# Reading the interface of a minibinder for a Bosea lathyri nuclease homologue

The starting design is a 70-residue minibinder that lays its fourth strand alongside a strand of its target, a nuclease homologue from Bosea lathyri (possibly a single domain of it). All structures and shifts in binding here are computed, not measured.

Target sequence: MVRLDGVEGPGASDVCLDETGAKWACGLQARAALHNLLAGSTLYCKPRQSLGPDQYTSRCVLGSVGGSNWTDRDLAFLLVELGWARPTGTMIERLAPYARAAQQGKLGLWRGDWSIAPPARVN

Starting binder: MIEVEEDNLKAYPYEGLIVLVIRYPNGDMIVKFFRNVKELKEFVRNFPSPDPELIRKMRRLKRRFLRELQ

Backbone model:
Amino acid sequence: MVRLDGVEGPGASDVCLDETGAKWACGLQARAALHNLLAGSTLYCKPRQSLGPDQYTSRCVLGSVGGSNWTDRDLAFLLVELGWARPTGTMIERLAPYARAAQQGKLGLWRGDWSIAPPARVN
Amino acid sequence: MIEVEEDNLKAYPYEGLIVLVIRYPNGDMIVKFFRNVKELKEFVRNFPSPDPELIRKMRRLKRRFLRELQ
Repeated sequence: MVRLDGVEGPGASDVCLDETGAKWACGLQARAALHNLLAGSTLYCKPRQSLGPDQYTSRCVLGSVGGSNWTDRDLAFLLVELGWARPTGTMIERLAPYARAAQQGKLGLWRGDWSIAPPARVN
Repeated sequence: MIEVEEDNLKAYPYEGLIVLVIRYPNGDMIVKFFRNVKELKEFVRNFPSPDPELIRKMRRLKRRFLRELQ
């Protein structure tokens, strides 16, 4: 599994709040958006940081197979720009303009200002 | 979890997709996402490499992966 360097997104089972406070399955929708970007596509990845044995963060560029009019898009930048991920660590300054654009456009999780609902409790 | 590896090649299912990883000595990777078995078979059949050893490795990886899916 490839882990992207410098970004974080919702967990697959996370639920978010929209602008009216209504719940929506943001984790599932972020996962679906990622699958739509990846299906039938190619990633070119370079390892960046080791997190332990066989665990690395990577920087990946999304492209098409066959070398058509290739427009290299860094996957992390794309996810931030679409509102499905937020910058972390050393990437905060570099990705800030893309995150601000997604926030201003209310894209992805920015629909509700990145509000992830806490998990239900057993009482 | 099904995962098949031939030297620098790896294949496994992921979230309804089929993933093929080609790893290079410097740690770089090419990662391809196929929608189904048909796309994988077509890619391997048409693999554009002058290296017969890589072609043979790729075909063996595909055969082993498809066997594990049964």

Binder M29, V31 and F33 make backbone hydrogen bonds with target C45, L43 and G40/S41, respectively. Along the same strand, binder D28 forms a salt bridge with target K46, I30 rests on Y44, K32 hydrogen-bonds to T42, and F33 covers L38 and L43. Nearby, binder E15 pairs with target R31, L17 and R35 meet A39, and Y14 touches the target's M1.

Every change is to the binder. Each design is built from and compared with the parent sequence, meaning the best design so far.

## G27F + M29R

Does G27F + M29R gain or lose affinity relative to the starting design? Neither: predicted binding is about the same, and the parent sequence stays.

F27 settles against target P47, which glycine only grazes. R29 keeps the backbone bond to target C45 but gives up methionine's packing there. A gain and a loss may be cancelling.

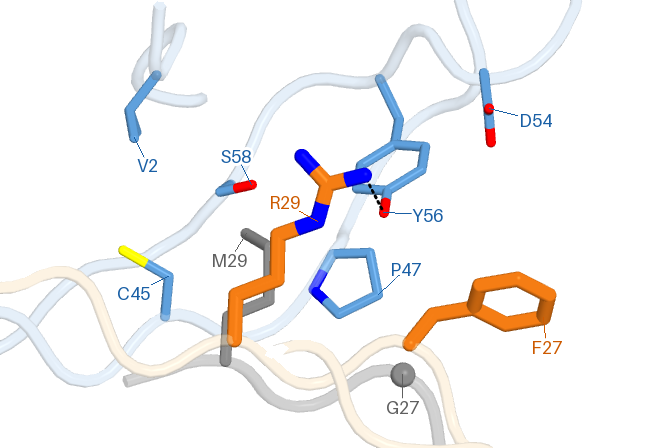
G27F + M29R near target V2, C45 and P47, with old side chains gray, new ones orange and target residues blue. Each close-up shows one of several predicted models, with close polar atoms joined by dashes; the discussion ignores those that don't recur across predictions.

## E15W + L17E

Weaker or stronger: the binder with E15W + L17E? Much weaker in the prediction, which finds no reliable placement on the target.

Tryptophan cannot keep E15's salt bridge with target R31, and glutamate puts a charge where L17 lies against target A39. Either could hurt, and this pair cannot separate them.

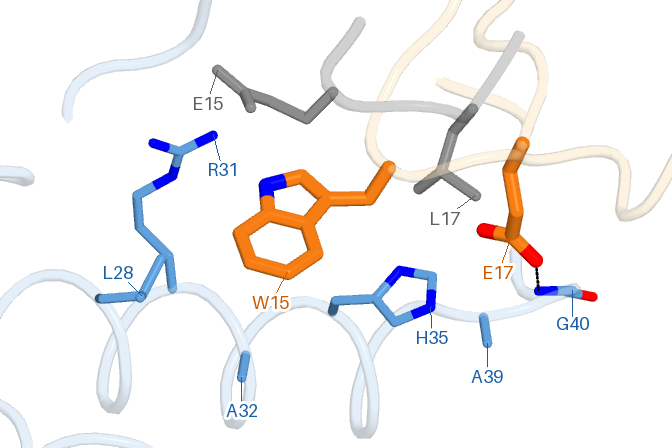
E15W + L17E near target R31, H35 and A39.

## M29V + L54I

True or false: M29V + L54I would cost the binder some binding? True, predicted binding falls.

V29 holds the backbone bond to target C45 but no longer packs against it, plausibly because valine is too short. Position 54, in the binder's second helix, makes no lasting target contact with either residue, though an effect on the fold is possible.

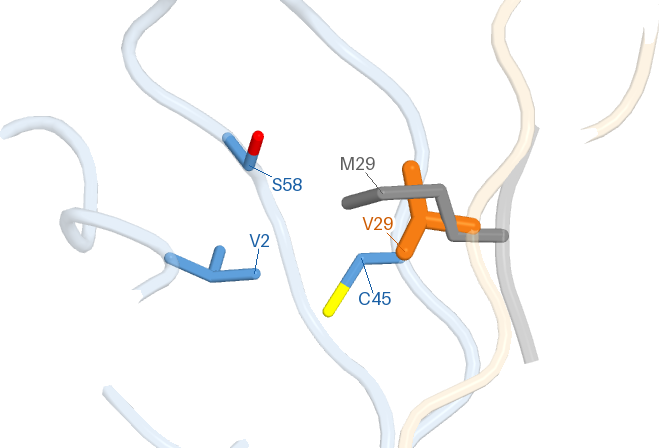
M29V near target V2, C45 and S58.

## D28N + K32R

Does D28N + K32R raise, lower or preserve binding? It lowers predicted binding.

Neutral N28 loses the salt bridge with target K46 and only brushes C45, K46 and P47. R32 keeps lysine's hydrogen bond to target T42 and adds packing, so the missing charge pair is the likelier cause.

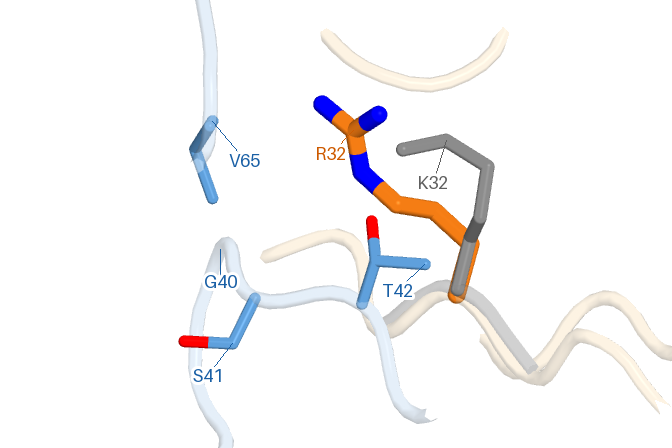
K32R near target S41 and T42.

## E15W + F33V

Is affinity gained or lost with E15W + F33V? It is gained in the prediction, and this design becomes the parent sequence.

W15 trades the salt bridge for packing on target A12 and R31, so that bridge appears dispensable. V33 keeps its backbone bonds and its contact with target L38 but lets go of L43. Binder V31 now packs on L43, and binder Y12 on target M1. Neither change can be credited alone.

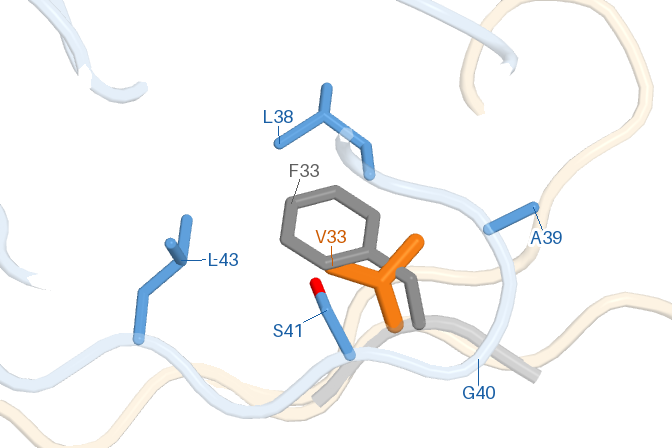
F33V near target L38, S41 and L43.

## Y14I + V31A

Is the binder with Y14I + V31A weaker or stronger? It is predicted to be far weaker, with no convincing bound arrangement.

In the parent sequence, Y14 touches target M1 and V31 packs on target L43. Both side chains shrink, which probably leaves hydrophobic surface uncovered. Alanine also favors strands less than valine does.

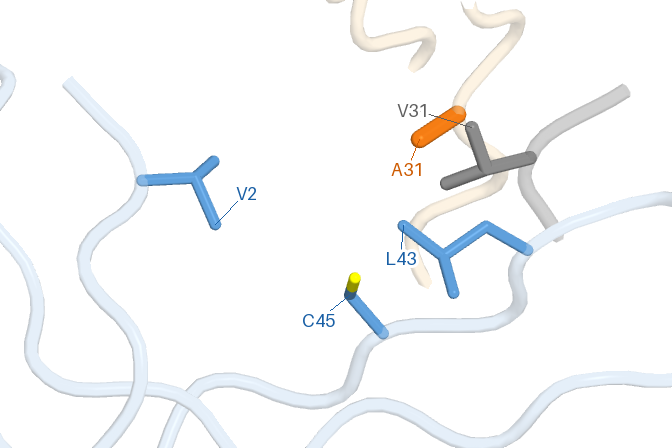
V31A near target V2, L43 and C45.

## L17N + V33L

True or false: L17N + V33L would give up some binding? True: the predicted loss is large, and the model cannot dock the binder with confidence.

L17 lies against target H35 and A39, a site that may poorly satisfy asparagine's polar amide. Leucine preserves the hydrophobic character V33 offers target L38, making L17N the stronger suspect.

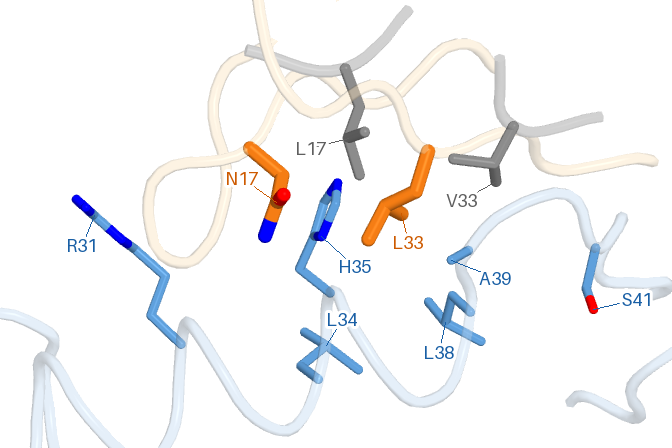
L17N + V33L near target H35, L38 and A39.

## L17R + I30T

Is binding raised, lowered or preserved by L17R + I30T? Computed binding drops sharply, and no dependable complex emerges.

Arginine brings a charge to L17's place against target H35 and A39, while threonine offers target Y44 less hydrophobic surface than I30. Acidic, neutral polar and basic replacements for L17 have all fared badly, suggesting a hydrophobic preference, though each comes with a second change.

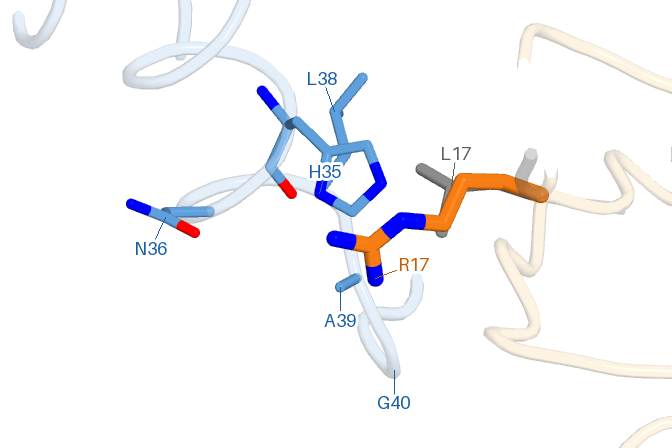
L17R, overlaid on the parent sequence's pose, near target H35, L38 and A39.

## D28E + V31T

Does D28E + V31T gain or lose affinity? It loses a great deal in the prediction, leaving its position on the target uncertain.

E28 keeps the charge that D28 presents to target K46, but on a longer arm. T31 resembles valine in shape yet puts a hydroxyl where valine packs on target L43. Altered reach or buried polarity could be responsible.

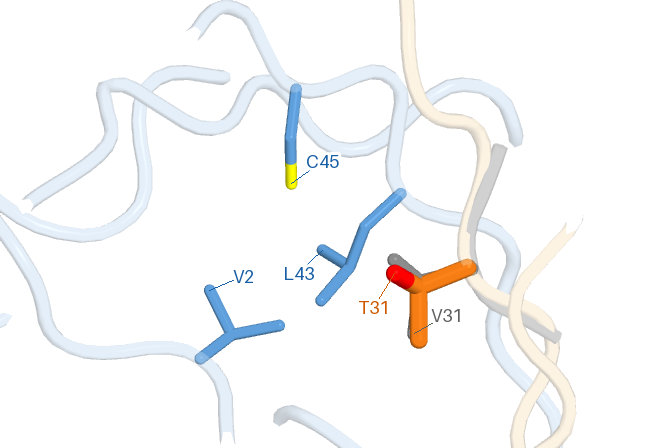
V31T, overlaid on the parent sequence's pose, near target V2, L43 and C45.

## W15L + I30D

Weaker or stronger: the binder with W15L + I30D? Far weaker, as modelled, with no trustworthy binding mode.

Leucine replaces the large ring that covers target A12 and R31. Aspartate replaces I30's hydrophobic contact with target Y44 with a short, charged group that is also a poor strand former.

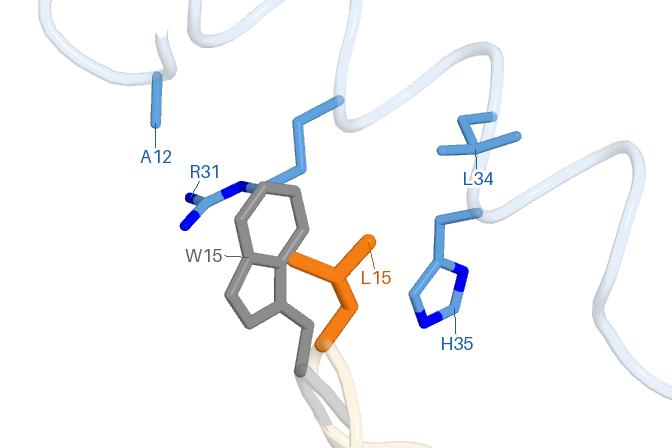
W15L, overlaid on the parent sequence's pose, near target A12, R31 and H35.

## W15L + V31I

True or false: W15L + V31I would cost some binding? False; predicted binding improves, and this design is the new parent sequence.

L15 leaves target A12, packs on R31, L34 and H35, and forms a backbone hydrogen bond to H35. I31, one carbon larger than valine, reaches target V2 and C45 as well as L43. Binder Y14 and L17 also gain contact with target L38. Fuller hydrophobic packing probably explains the gain, and L15's success here points to I30D as the previous design's problem.

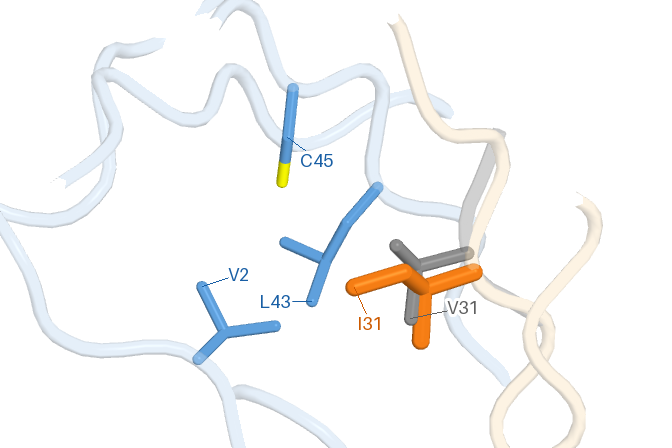
V31I near target V2, L43 and C45.

## D28N + I30E

Does D28N + I30E raise, lower or preserve binding? It is predicted to lower it.

N28 again forfeits the salt bridge with target K46. E30 still packs on target Y44 and adds T42, perhaps because its longer chain can keep the charge further from the contact than aspartate could. That extra contact does not rescue the design.

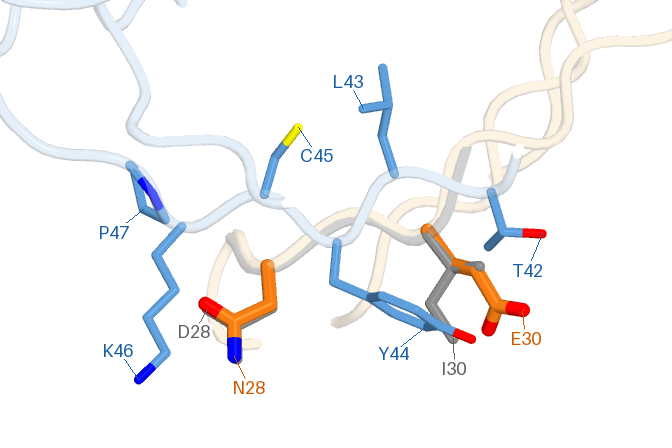
D28N + I30E near target T42, Y44 and K46.

## Y14E + D28S

Is affinity gained or lost with Y14E + D28S? Much is lost in the prediction, and the binder finds no secure footing.

Glutamate puts a charge where Y14's ring packs on target L38, and serine cannot replace D28's salt bridge with target K46. The design probably disturbs two separate parts of the interface at once.

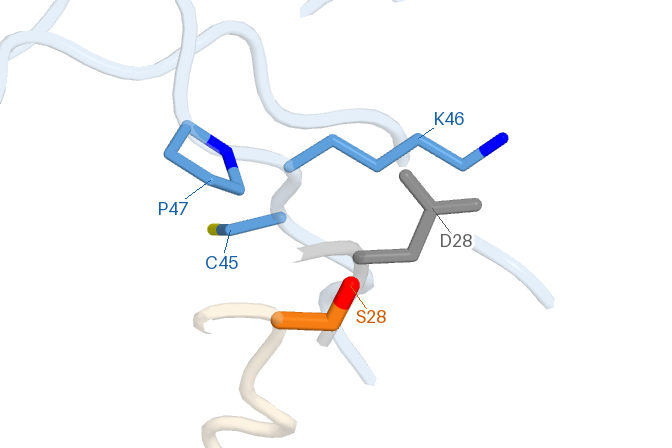
D28S near target C45, K46 and P47.

## Y12F + D28T

Is the binder with Y12F + D28T weaker or stronger? Weaker, according to the prediction.

T28 packs on target K46 but has no charge to pair with it. Position 12 is marginal: tyrosine skims target M1 and V2, phenylalanine only M1. Binder I31 also loses target V2. Packing on K46 seems a poor substitute for the salt bridge.

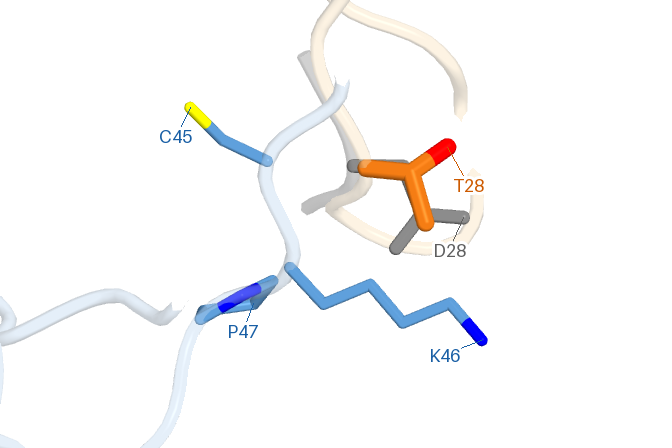
D28T near target C45, K46 and P47.

## M29Q + R35M

True or false: M29Q + R35M would sacrifice some binding? True, and the predicted loss is large.

Q29 retains the backbone bond to target C45 but loses methionine's packing on V2 and C45, a patch likely to prefer a nonpolar side chain. M35 touches target A39 just as arginine does. The contacts do not fully explain the size of the drop.

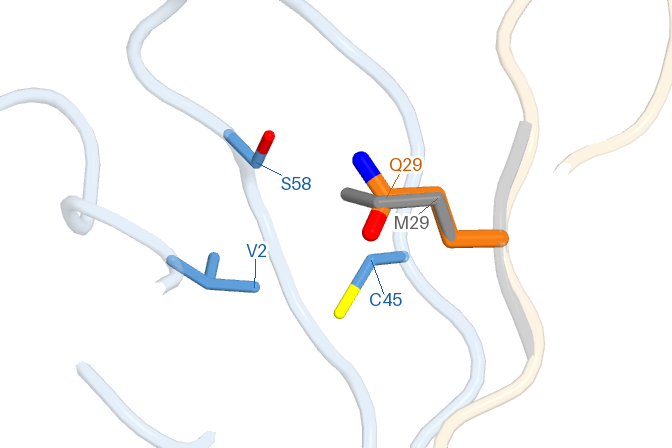
M29Q near target V2, C45 and S58.

## M1S + V33F

Is binding raised, lowered or preserved by M1S + V33F? Predicted binding rises, and this design takes over as the parent sequence.

The restored F33 spans target L38 and L43, whereas valine reaches only L38. Meanwhile binder Y14 releases L38 and I31 releases L43. Binder position 1 has no persistent target contact, so the ring is the likelier source of the gain. Its earlier removal may have been carried by E15W, or its value may depend on its neighbors.

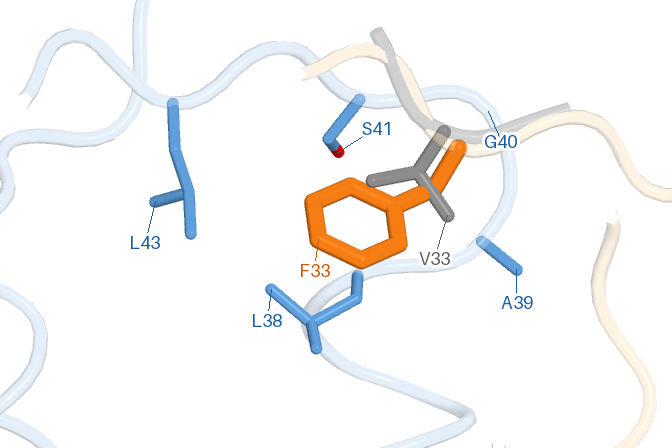
V33F near target L38, S41 and L43.

## Y14W + M29V

Does Y14W + M29V gain or lose affinity? It loses predicted affinity.

W14 extends tyrosine's contact with target M1 to L34 and L38, while V29 again stops packing on target C45. The recurring loss with valine casts suspicion on position 29, and shows that a wider contact elsewhere need not yield a better design.

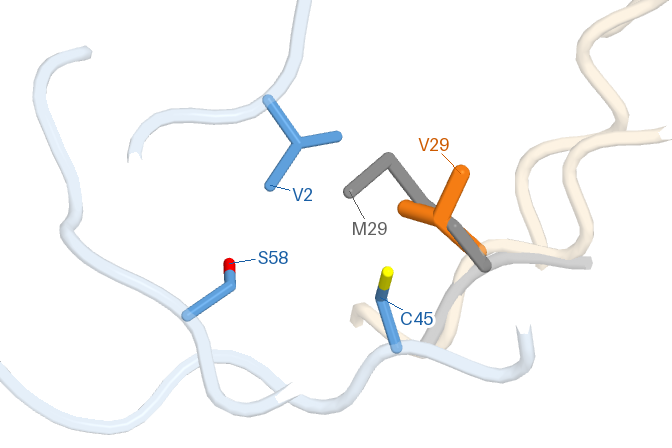
M29V near target V2, C45 and S58.

## D28N + M29V

Weaker or stronger: the binder with D28N + M29V? Much weaker in the model.

The backbone bond to target C45 survives, but both the K46 salt bridge and the packing on C45 disappear. Each change has appeared in milder losses, so their costs plausibly add up at this end of the strand.

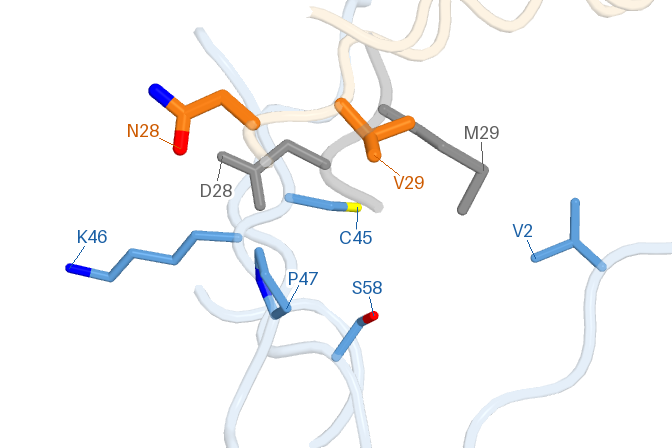
D28N + M29V near target C45, K46 and P47.

## I2F + N8D

True or false: I2F + N8D would cost some binding? True, predicted binding falls steeply.

Both positions lie in binder loops, and neither holds a steady target contact before or after. The contacts therefore offer no explanation, although an effect on the binder's own fold is conceivable.

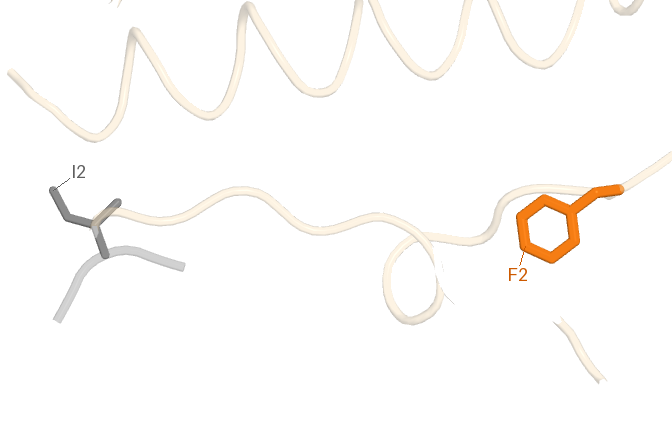
I2F, with the parent sequence overlaid on the new pose and no target residue near enough to draw.

## What this target wants

The best design is the one produced by M1S + V33F. It differs from the start by M1S + E15L + V31I, is predicted to bind far better, and has a confidently modelled interface.

Final binder: SIEVEEDNLKAYPYLGLIVLVIRYPNGDMIIKFFRNVKELKEFVRNFPSPDPELIRKMRRLKRRFLRELQ

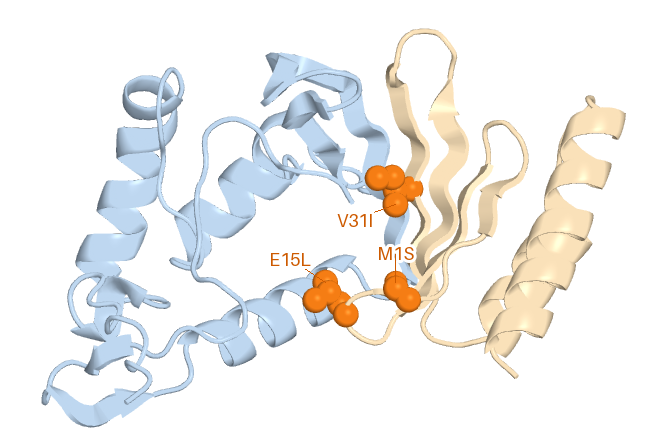
The final complex, with the target pale blue, the binder pale orange and side chains that differ from the start as orange spheres.

The predictions favor a binder strand paired with the target's G40 to C45 stretch and supported by well-fitting hydrophobic side chains: methionine at 29 against target C45, isoleucine at 30 against Y44, isoleucine at 31 against V2, and phenylalanine at 33 across L38 and L43. Aspartate at 28 supplies the salt bridge with target K46, and every design replacing it fares worse. Binder K32 and R35 add hydrogen bonds to target T42 and A39.

Against the target's helix, the predictions favor leucine at binder position 15, on R31 and L34, and at 17, on H35, L38 and A39, with binder Y14 retained beside target M1. They argue against polar or charged residues at 14, 17 and 30, alanine or threonine at 31, and valine or glutamine at 29. Changes away from the interface are not automatically safe either. Because all changes come in pairs, these preferences remain inferences, firmest where a pattern recurs.